# Designing a minibinder against a Microcella alkalica ATPase

The target was an ATPase from Microcella alkalica, possibly a single domain of it.

Target sequence: MKTPDQIITELDAIRIQIARNATEVRELELRAVTEAESFATEYANAYKRASGSIEERKQQATLDTARFKAAKERGRDLEAQQSNLQTQARLLDIHLRSIEFRMRGGH

Starting minibinder: MDKERIKEIISEYIDTGDFEGFKRDQVEVFREEFGPGYSKEEEAFIDALEFVRYYAELLIKAGEFSKEEKIERLLNVLVEVLEILKND

All structures and changes in binding described here were predicted by computation, and none was measured.

## Along the binder's helix 3

The first candidate combined K40R, E43W, K61F and N87D. In the parent, the design being modified, K40 and E43 lay against the target's I54. E43 formed a salt bridge with target K58, and K61 bridged to target E29 and E79. The backbones of K40 and N87 hydrogen-bonded to target Y47 and K48, respectively.

The set was predicted to be neutral, and the starting design remained the parent. The backbone bonds and I54 contacts survived, the salt bridges disappeared, and R40 brought its positive charge near target R57. Gains and losses may have cancelled.

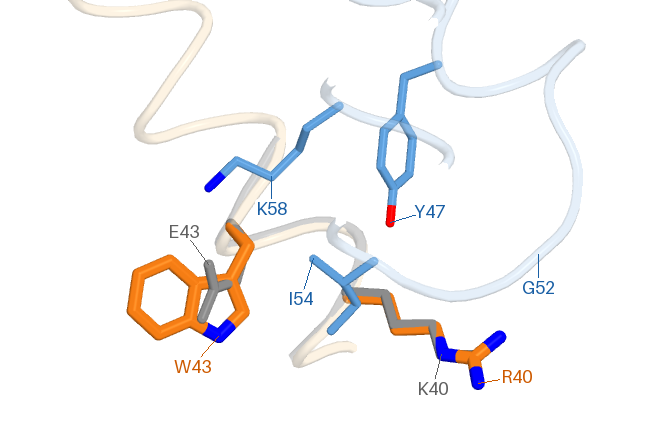
K40R and E43W near target Y47, I54 and K58, with old side chains in gray, new ones in orange and target residues in blue. The close-ups each come from a single predicted structure, whose polar contacts are dashed; the description keeps to bonds found in a majority of the models.

Next came E41Y, A44S, L58Y and K61Y. The binder's E41 had grazed target K48, its A44 rested on target Y47, L58 met target A32 and V33, and K61 held its salt bridges. Computed binding fell sharply, and the candidate was dropped. No reliable bound arrangement emerged, so the damage could not be traced to any one substitution.

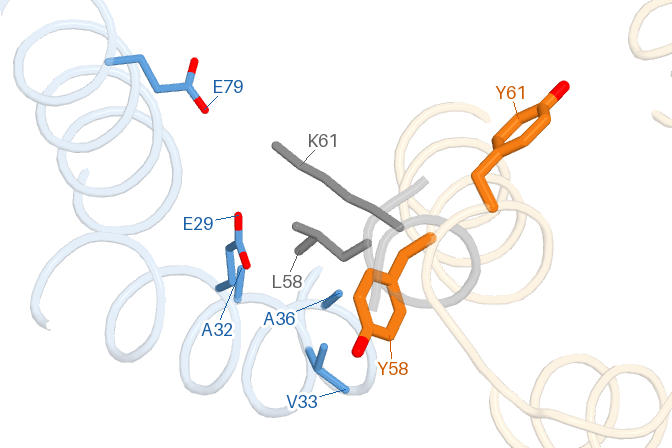
L58Y and K61Y beside target E29, A32, V33 and E79.

L58W alone replaced the leucine lying against target A32 and V33. It was predicted to be deleterious and was discarded. The tryptophan touched target E29 and A32 but not V33, and the binder's K61 lost its bridge to E29. New bonds from binder L85 and D88 to target K48 did not compensate. The large, rigid ring probably fitted this patch less well than leucine.

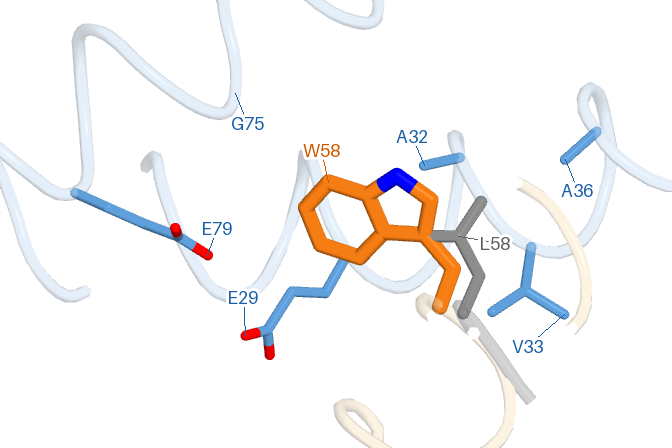
L58W among target E29, A32, V33 and A36.

## Helix 4 and the loop leading into it

In the binder's helix 4, E80T shortened a residue that leaned on target T41. Computed binding held level, so the parent stayed. Threonine kept the contact, suggesting that it did not need glutamate's charge, and binder D88 gained a salt bridge to target K48.

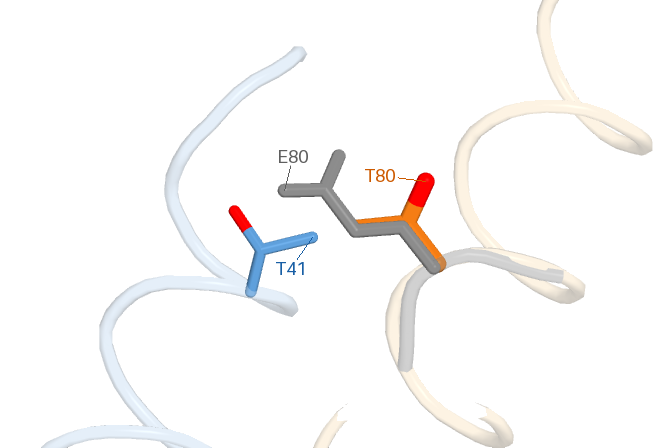
E80T next to target T41.

F65I removed a loop aromatic that touched target V33. The prediction was neutral, and the substitution was not adopted. Isoleucine made no lasting contact, and binder A62 and E64 lost their bonds to target R26. This edge of the interface apparently contributed little.

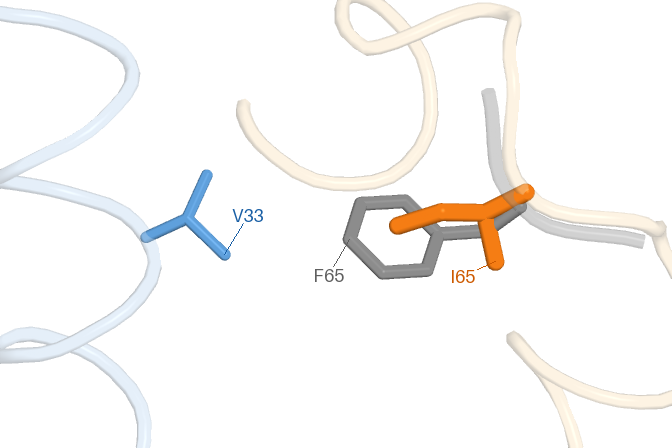
F65I near target V33.

Another candidate carried Y55E, L58F, L59F and V77A. The binder's Y55 had covered target V33, A36 and E37, while L58 met target A32 and V33, L59 brushed V33, and V77 touched E37. The combination was predicted to be strongly deleterious and was set aside. Its placement on the target was too uncertain to interpret. Putting a carboxylate near target E37 and enlarging position 58 were plausible causes, but neither was isolated here.

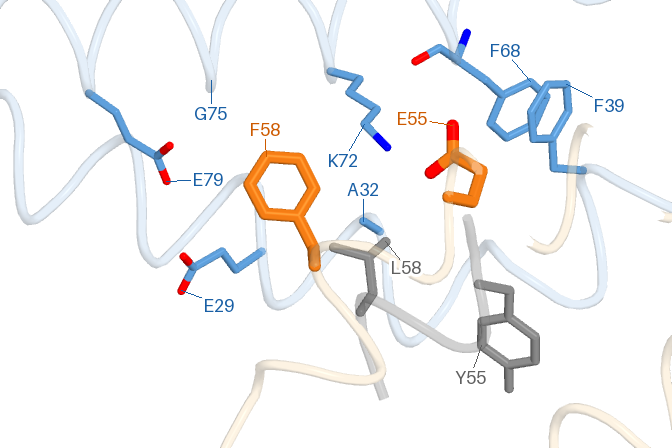
L58F and Y55E with target E29, A32, F39, F68 and K72.

E64G removed the loop side chain that formed a salt bridge with target R26. Computed binding was essentially unchanged, as was the choice of parent. Glycine only skimmed R26, but binder G63 bonded to it through the backbone, and binder L59 and F65 settled against target V33 and L30. Meanwhile, binder L58 lost V33 and K61 lost its bridge to target E29. The loop seemed able to trade one set of contacts for another.

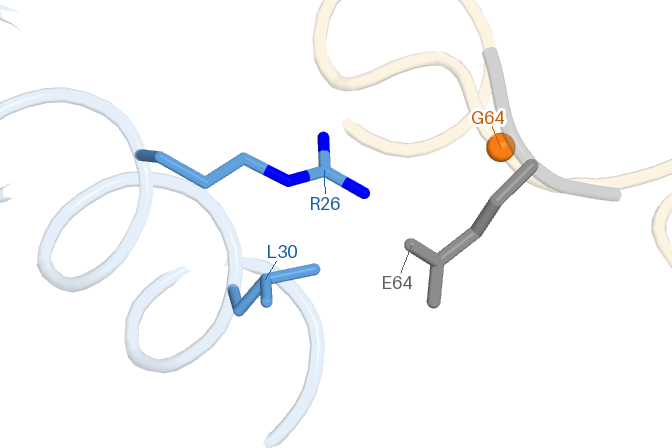
E64G beside target R26 and L30.

## Around the target's Y43, Y47 and I54

The binder's D47 lay against target Y43 and K58, with a hydrogen bond to the first and a salt bridge to the second. D47F was predicted to be neutral and was not kept. Phenylalanine touched both residues without the polar bonds, so added nonpolar contact may have offset their loss. The bridge from binder K61 to target E29 also disappeared.

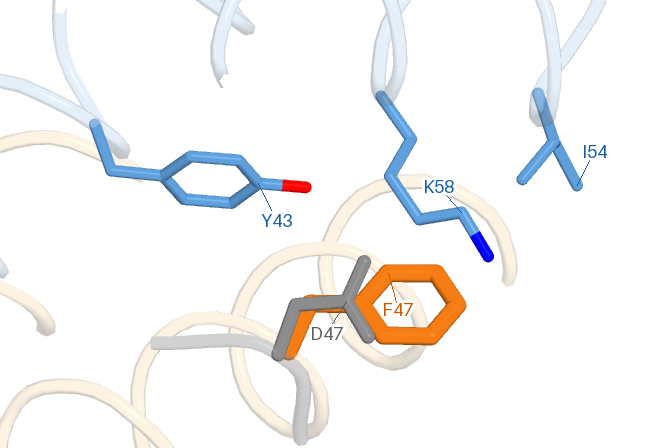
D47F with target Y43, I54 and K58.

K40M replaced the lysine that sat against target I54 and bonded through its backbone to target Y47. Computed binding went up, and this candidate became the parent. Methionine preserved both interactions and reached target R57, although binder K61 again lost target E29. An uncharged chain probably suited a site where lysine or arginine would face another positive charge.

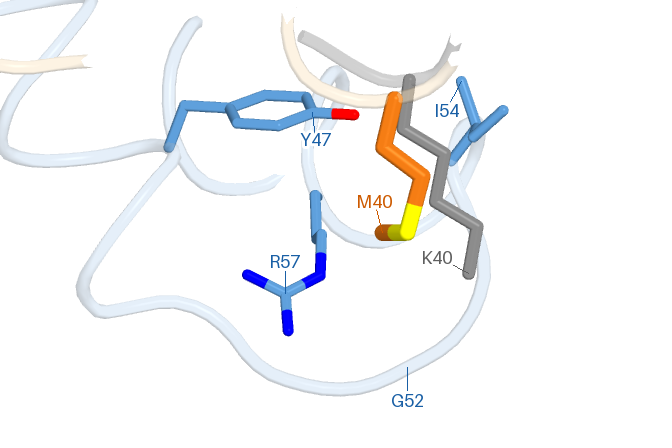
K40M among target Y47, I54 and R57.

E43A, K61Q, E64D and I84Y were then tried together. The binder's E43, K61 and E64 had formed salt bridges with target K58, E79 and R26, respectively. E43 also touched target I54, E64 touched target L30, and I84 lay across target T41, A44 and N45.

The group was predicted to be deleterious and went no further. Those salt bridges vanished, and the new tyrosine met T41 and N45 but missed the target's A44. Either kind of loss could have mattered.

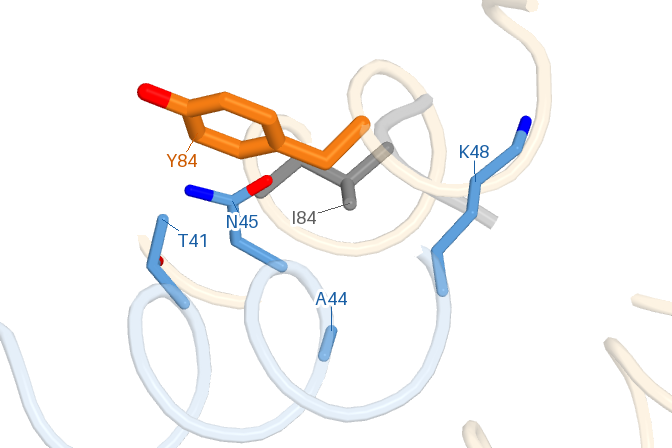
I84Y against target T41, A44, N45 and K48.

E64D by itself shortened the acid that touched target R26 and L30. Computed binding stayed about the same, leaving the K40M parent in place. Aspartate kept the R26 bridge and gave up L30. This substitution was therefore unlikely to explain the previous decline alone.

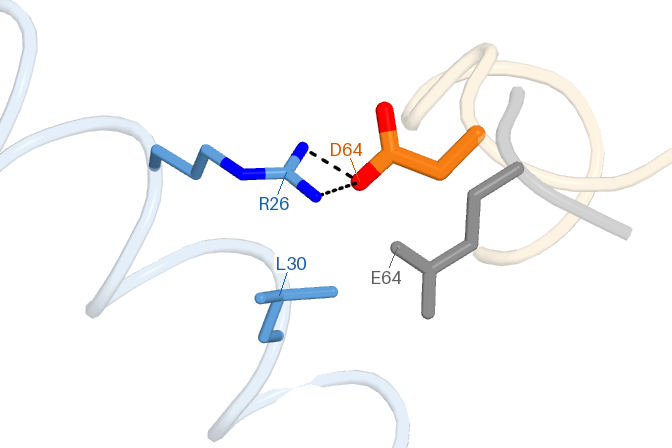
E64D near target R26 and L30.

A44E put a longer, charged side chain where the binder's alanine rested on target Y47. Predicted binding went down, and alanine was retained. Glutamate still touched Y47, but binder M40 lost its backbone bond to that residue and its contact with target R57. Binder L85 also stopped pressing against target K48. The extra bulk probably pushed apart a closely fitted region.

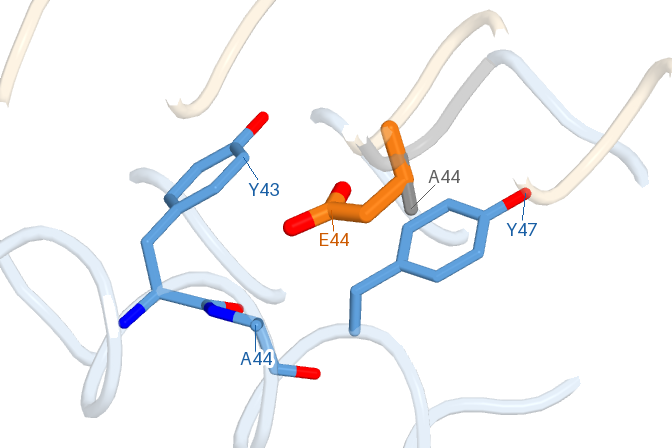
Binder A44E facing target Y43, A44 and Y47.

## The middle and far end of helix 3

L59V trimmed a binder residue that only brushed target V33. It was predicted to be neutral and was not carried forward. Valine made the same faint contact, as might be expected at a peripheral position.

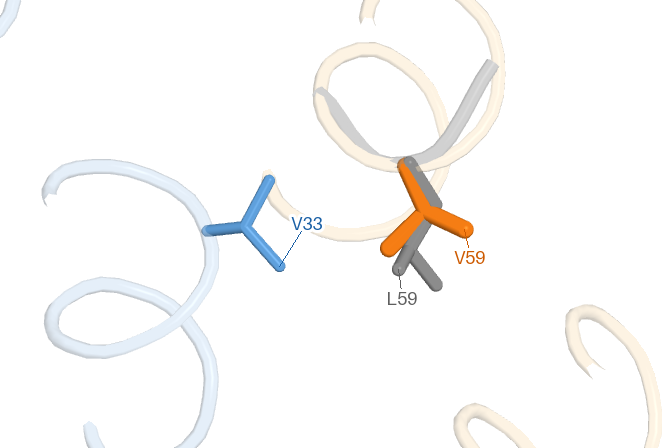
L59V near target V33.

Y54W enlarged the binder ring lying against target A36, F39 and K72. Computed binding showed no clear change, so tyrosine stayed. Tryptophan kept those neighbors and added target F68 and A71. The site evidently had room for it, but the wider contact brought no predicted gain.

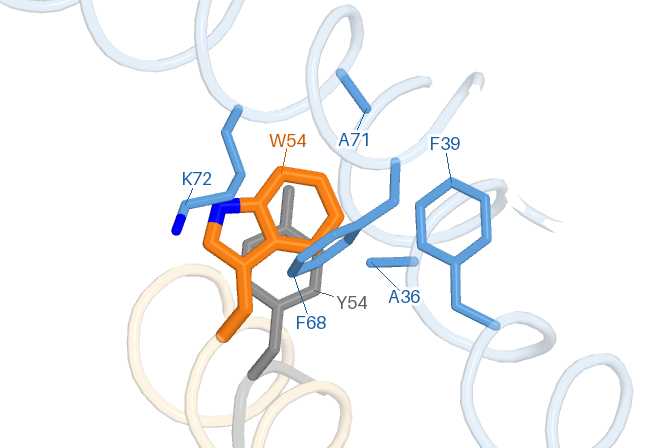
Y54W among target A36, F39, F68, A71 and K72.

F51H changed the binder ring that sat against target F39, A40 and Y43. This was predicted to be beneficial, and it joined K40M in the parent. Histidine kept those contacts and touched target F68, as phenylalanine had in the starting design. A smaller, more polar ring may have fitted better, though the contacts did not explain the gain.

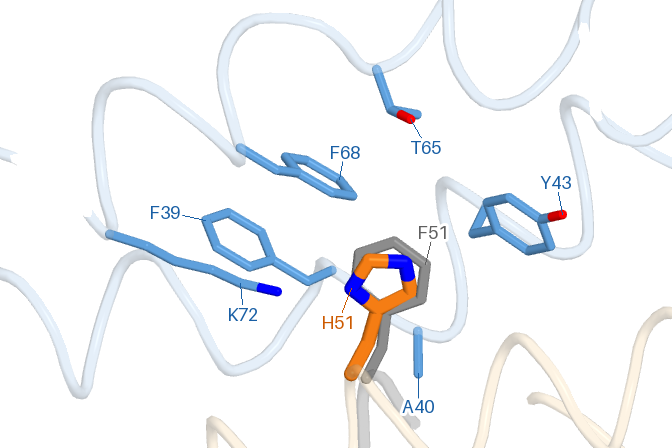
F51H with target F39, A40, Y43 and F68.

At the end of the helix, A62S altered a binder residue whose backbone hydrogen-bonded to target R26. The predicted effect was neutral, and the parent was unchanged. Serine had no persistent contact with the target, again suggesting that bonds to R26 were dispensable.

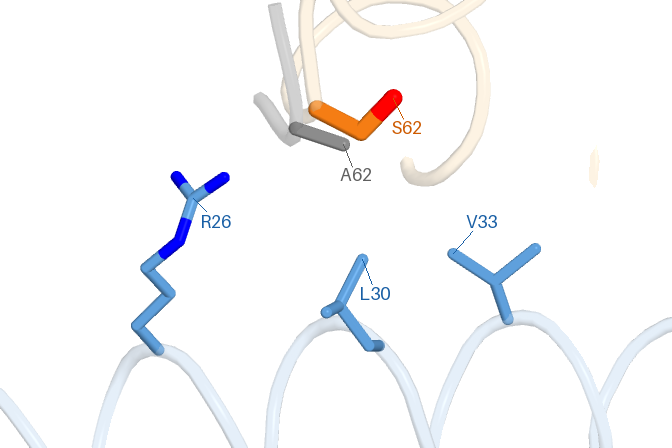
A62S near target R26, L30 and V33.

## The flanks of helix 3 and the face of helix 4

Y38H, M40F, L59M and E64V arrived in one candidate. The binder's Y38 had no stable target contact, while M40 touched target I54 and R57 and bonded through its backbone to target Y47. L59 and E64 just reached target V33 and L30, respectively. Computed binding rose, and all four substitutions entered the parent.

F40 kept methionine's interactions and also lay against Y47. H38 remained out of contact, and M59 and V64 touched the target only lightly. Elsewhere, binder A62 met target E29, binder R73 formed a salt bridge with target E37, and binder F65 left V33. The new ring at position 40 was a plausible contributor, but its effect was not tested separately.

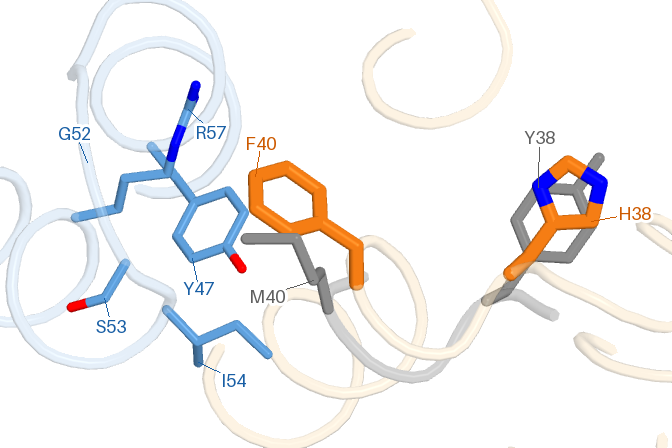
M40F and Y38H near target Y47, I54 and R57.

V77Q lengthened a helix 4 residue that had only light contact with target E37, A40 and T41. It was predicted to be neutral and was not retained. Glutamine hydrogen-bonded to the target backbone at A36 and E37 and rested on target A40, while binder V64 moved against target V33. The cost of taking the amide out of water may have cancelled the benefit of its bonds.

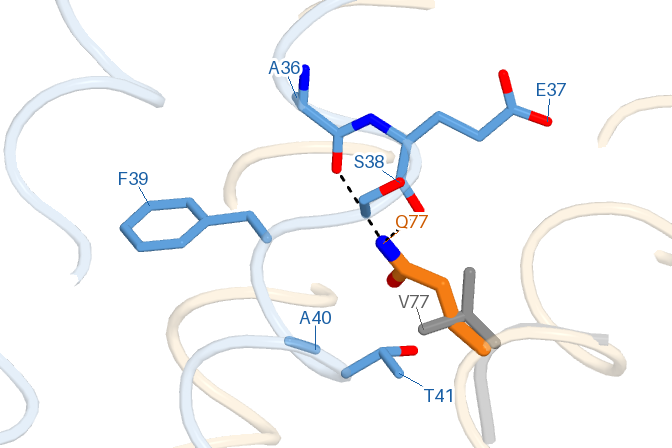
V77Q alongside target A36, E37, A40 and T41.

F40Q, D47F, H51Q and L85I were also combined. The binder's F40 had engaged target Y47, I54 and R57, and D47 had bonded to target Y43 and K58. H51 had lain against target F39, A40 and Y43, and L85 against target A44 and K48.

Computed binding dropped steeply, and the candidate was rejected. The complex could not be modelled with confidence. D47F alone had been neutral in an earlier parent, which cast suspicion on the two lost rings, although L85I or the combination itself could also have been responsible.

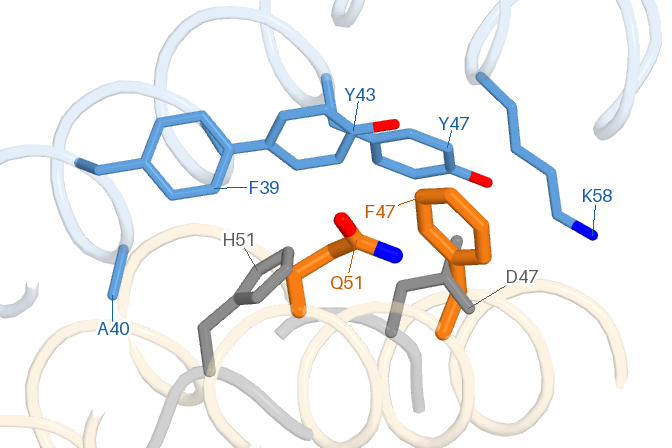
D47F and H51Q with target F39, A40, Y43 and K58.

## What this target wants from a binder

The best design differed from the start by Y38H, K40F, F51H, L59M and E64V. It was predicted to bind far better, with a confidently modelled interface.

Final minibinder: MDKERIKEIISEYIDTGDFEGFKRDQVEVFREEFGPGHSFEEEAFIDALEHVRYYAELMIKAGVFSKEEKIERLLNVLVEVLEILKND

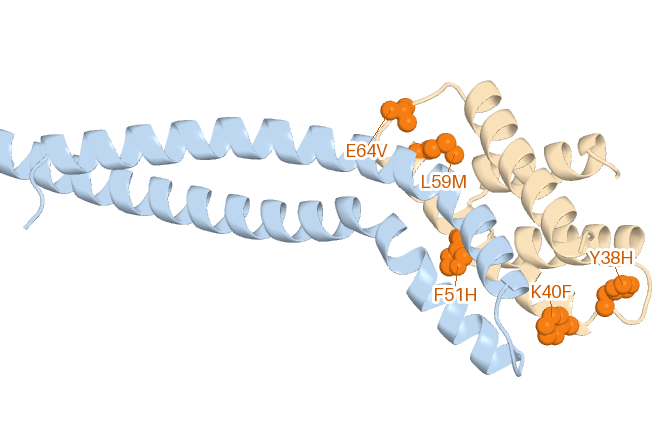
The final complex, with the target in pale blue, the binder in pale orange and side chains that differ from the start as orange spheres.

The predictions favored an uncharged, hydrophobic residue at binder position 40, facing target Y47, I54 and R57. Methionine helped alone, and phenylalanine did well as part of a group. They also favored a small alanine at binder 44 against target Y47, histidine at 51 against target F39, A40 and Y43, and leucine at 58 beside target A32. Binder position 54 accepted tyrosine or tryptophan, and 47 accepted aspartate or phenylalanine.

The binder's Y55 covered target V33, A36 and E37, while V81, I84 and L85 in helix 4 supplied nonpolar contact from target A40 to K48. None of these was varied alone, so keeping them is the cautious choice. Binder positions 59, 62, 64, 65, 77 and 80 tolerated the single substitutions tried, and extra hydrogen bonds or salt bridges did not reliably improve computed binding.

The predictions argued against glutamate at binder 44 and a large aromatic at 58 and, less certainly, against giving up the rings at 40 and 51 together.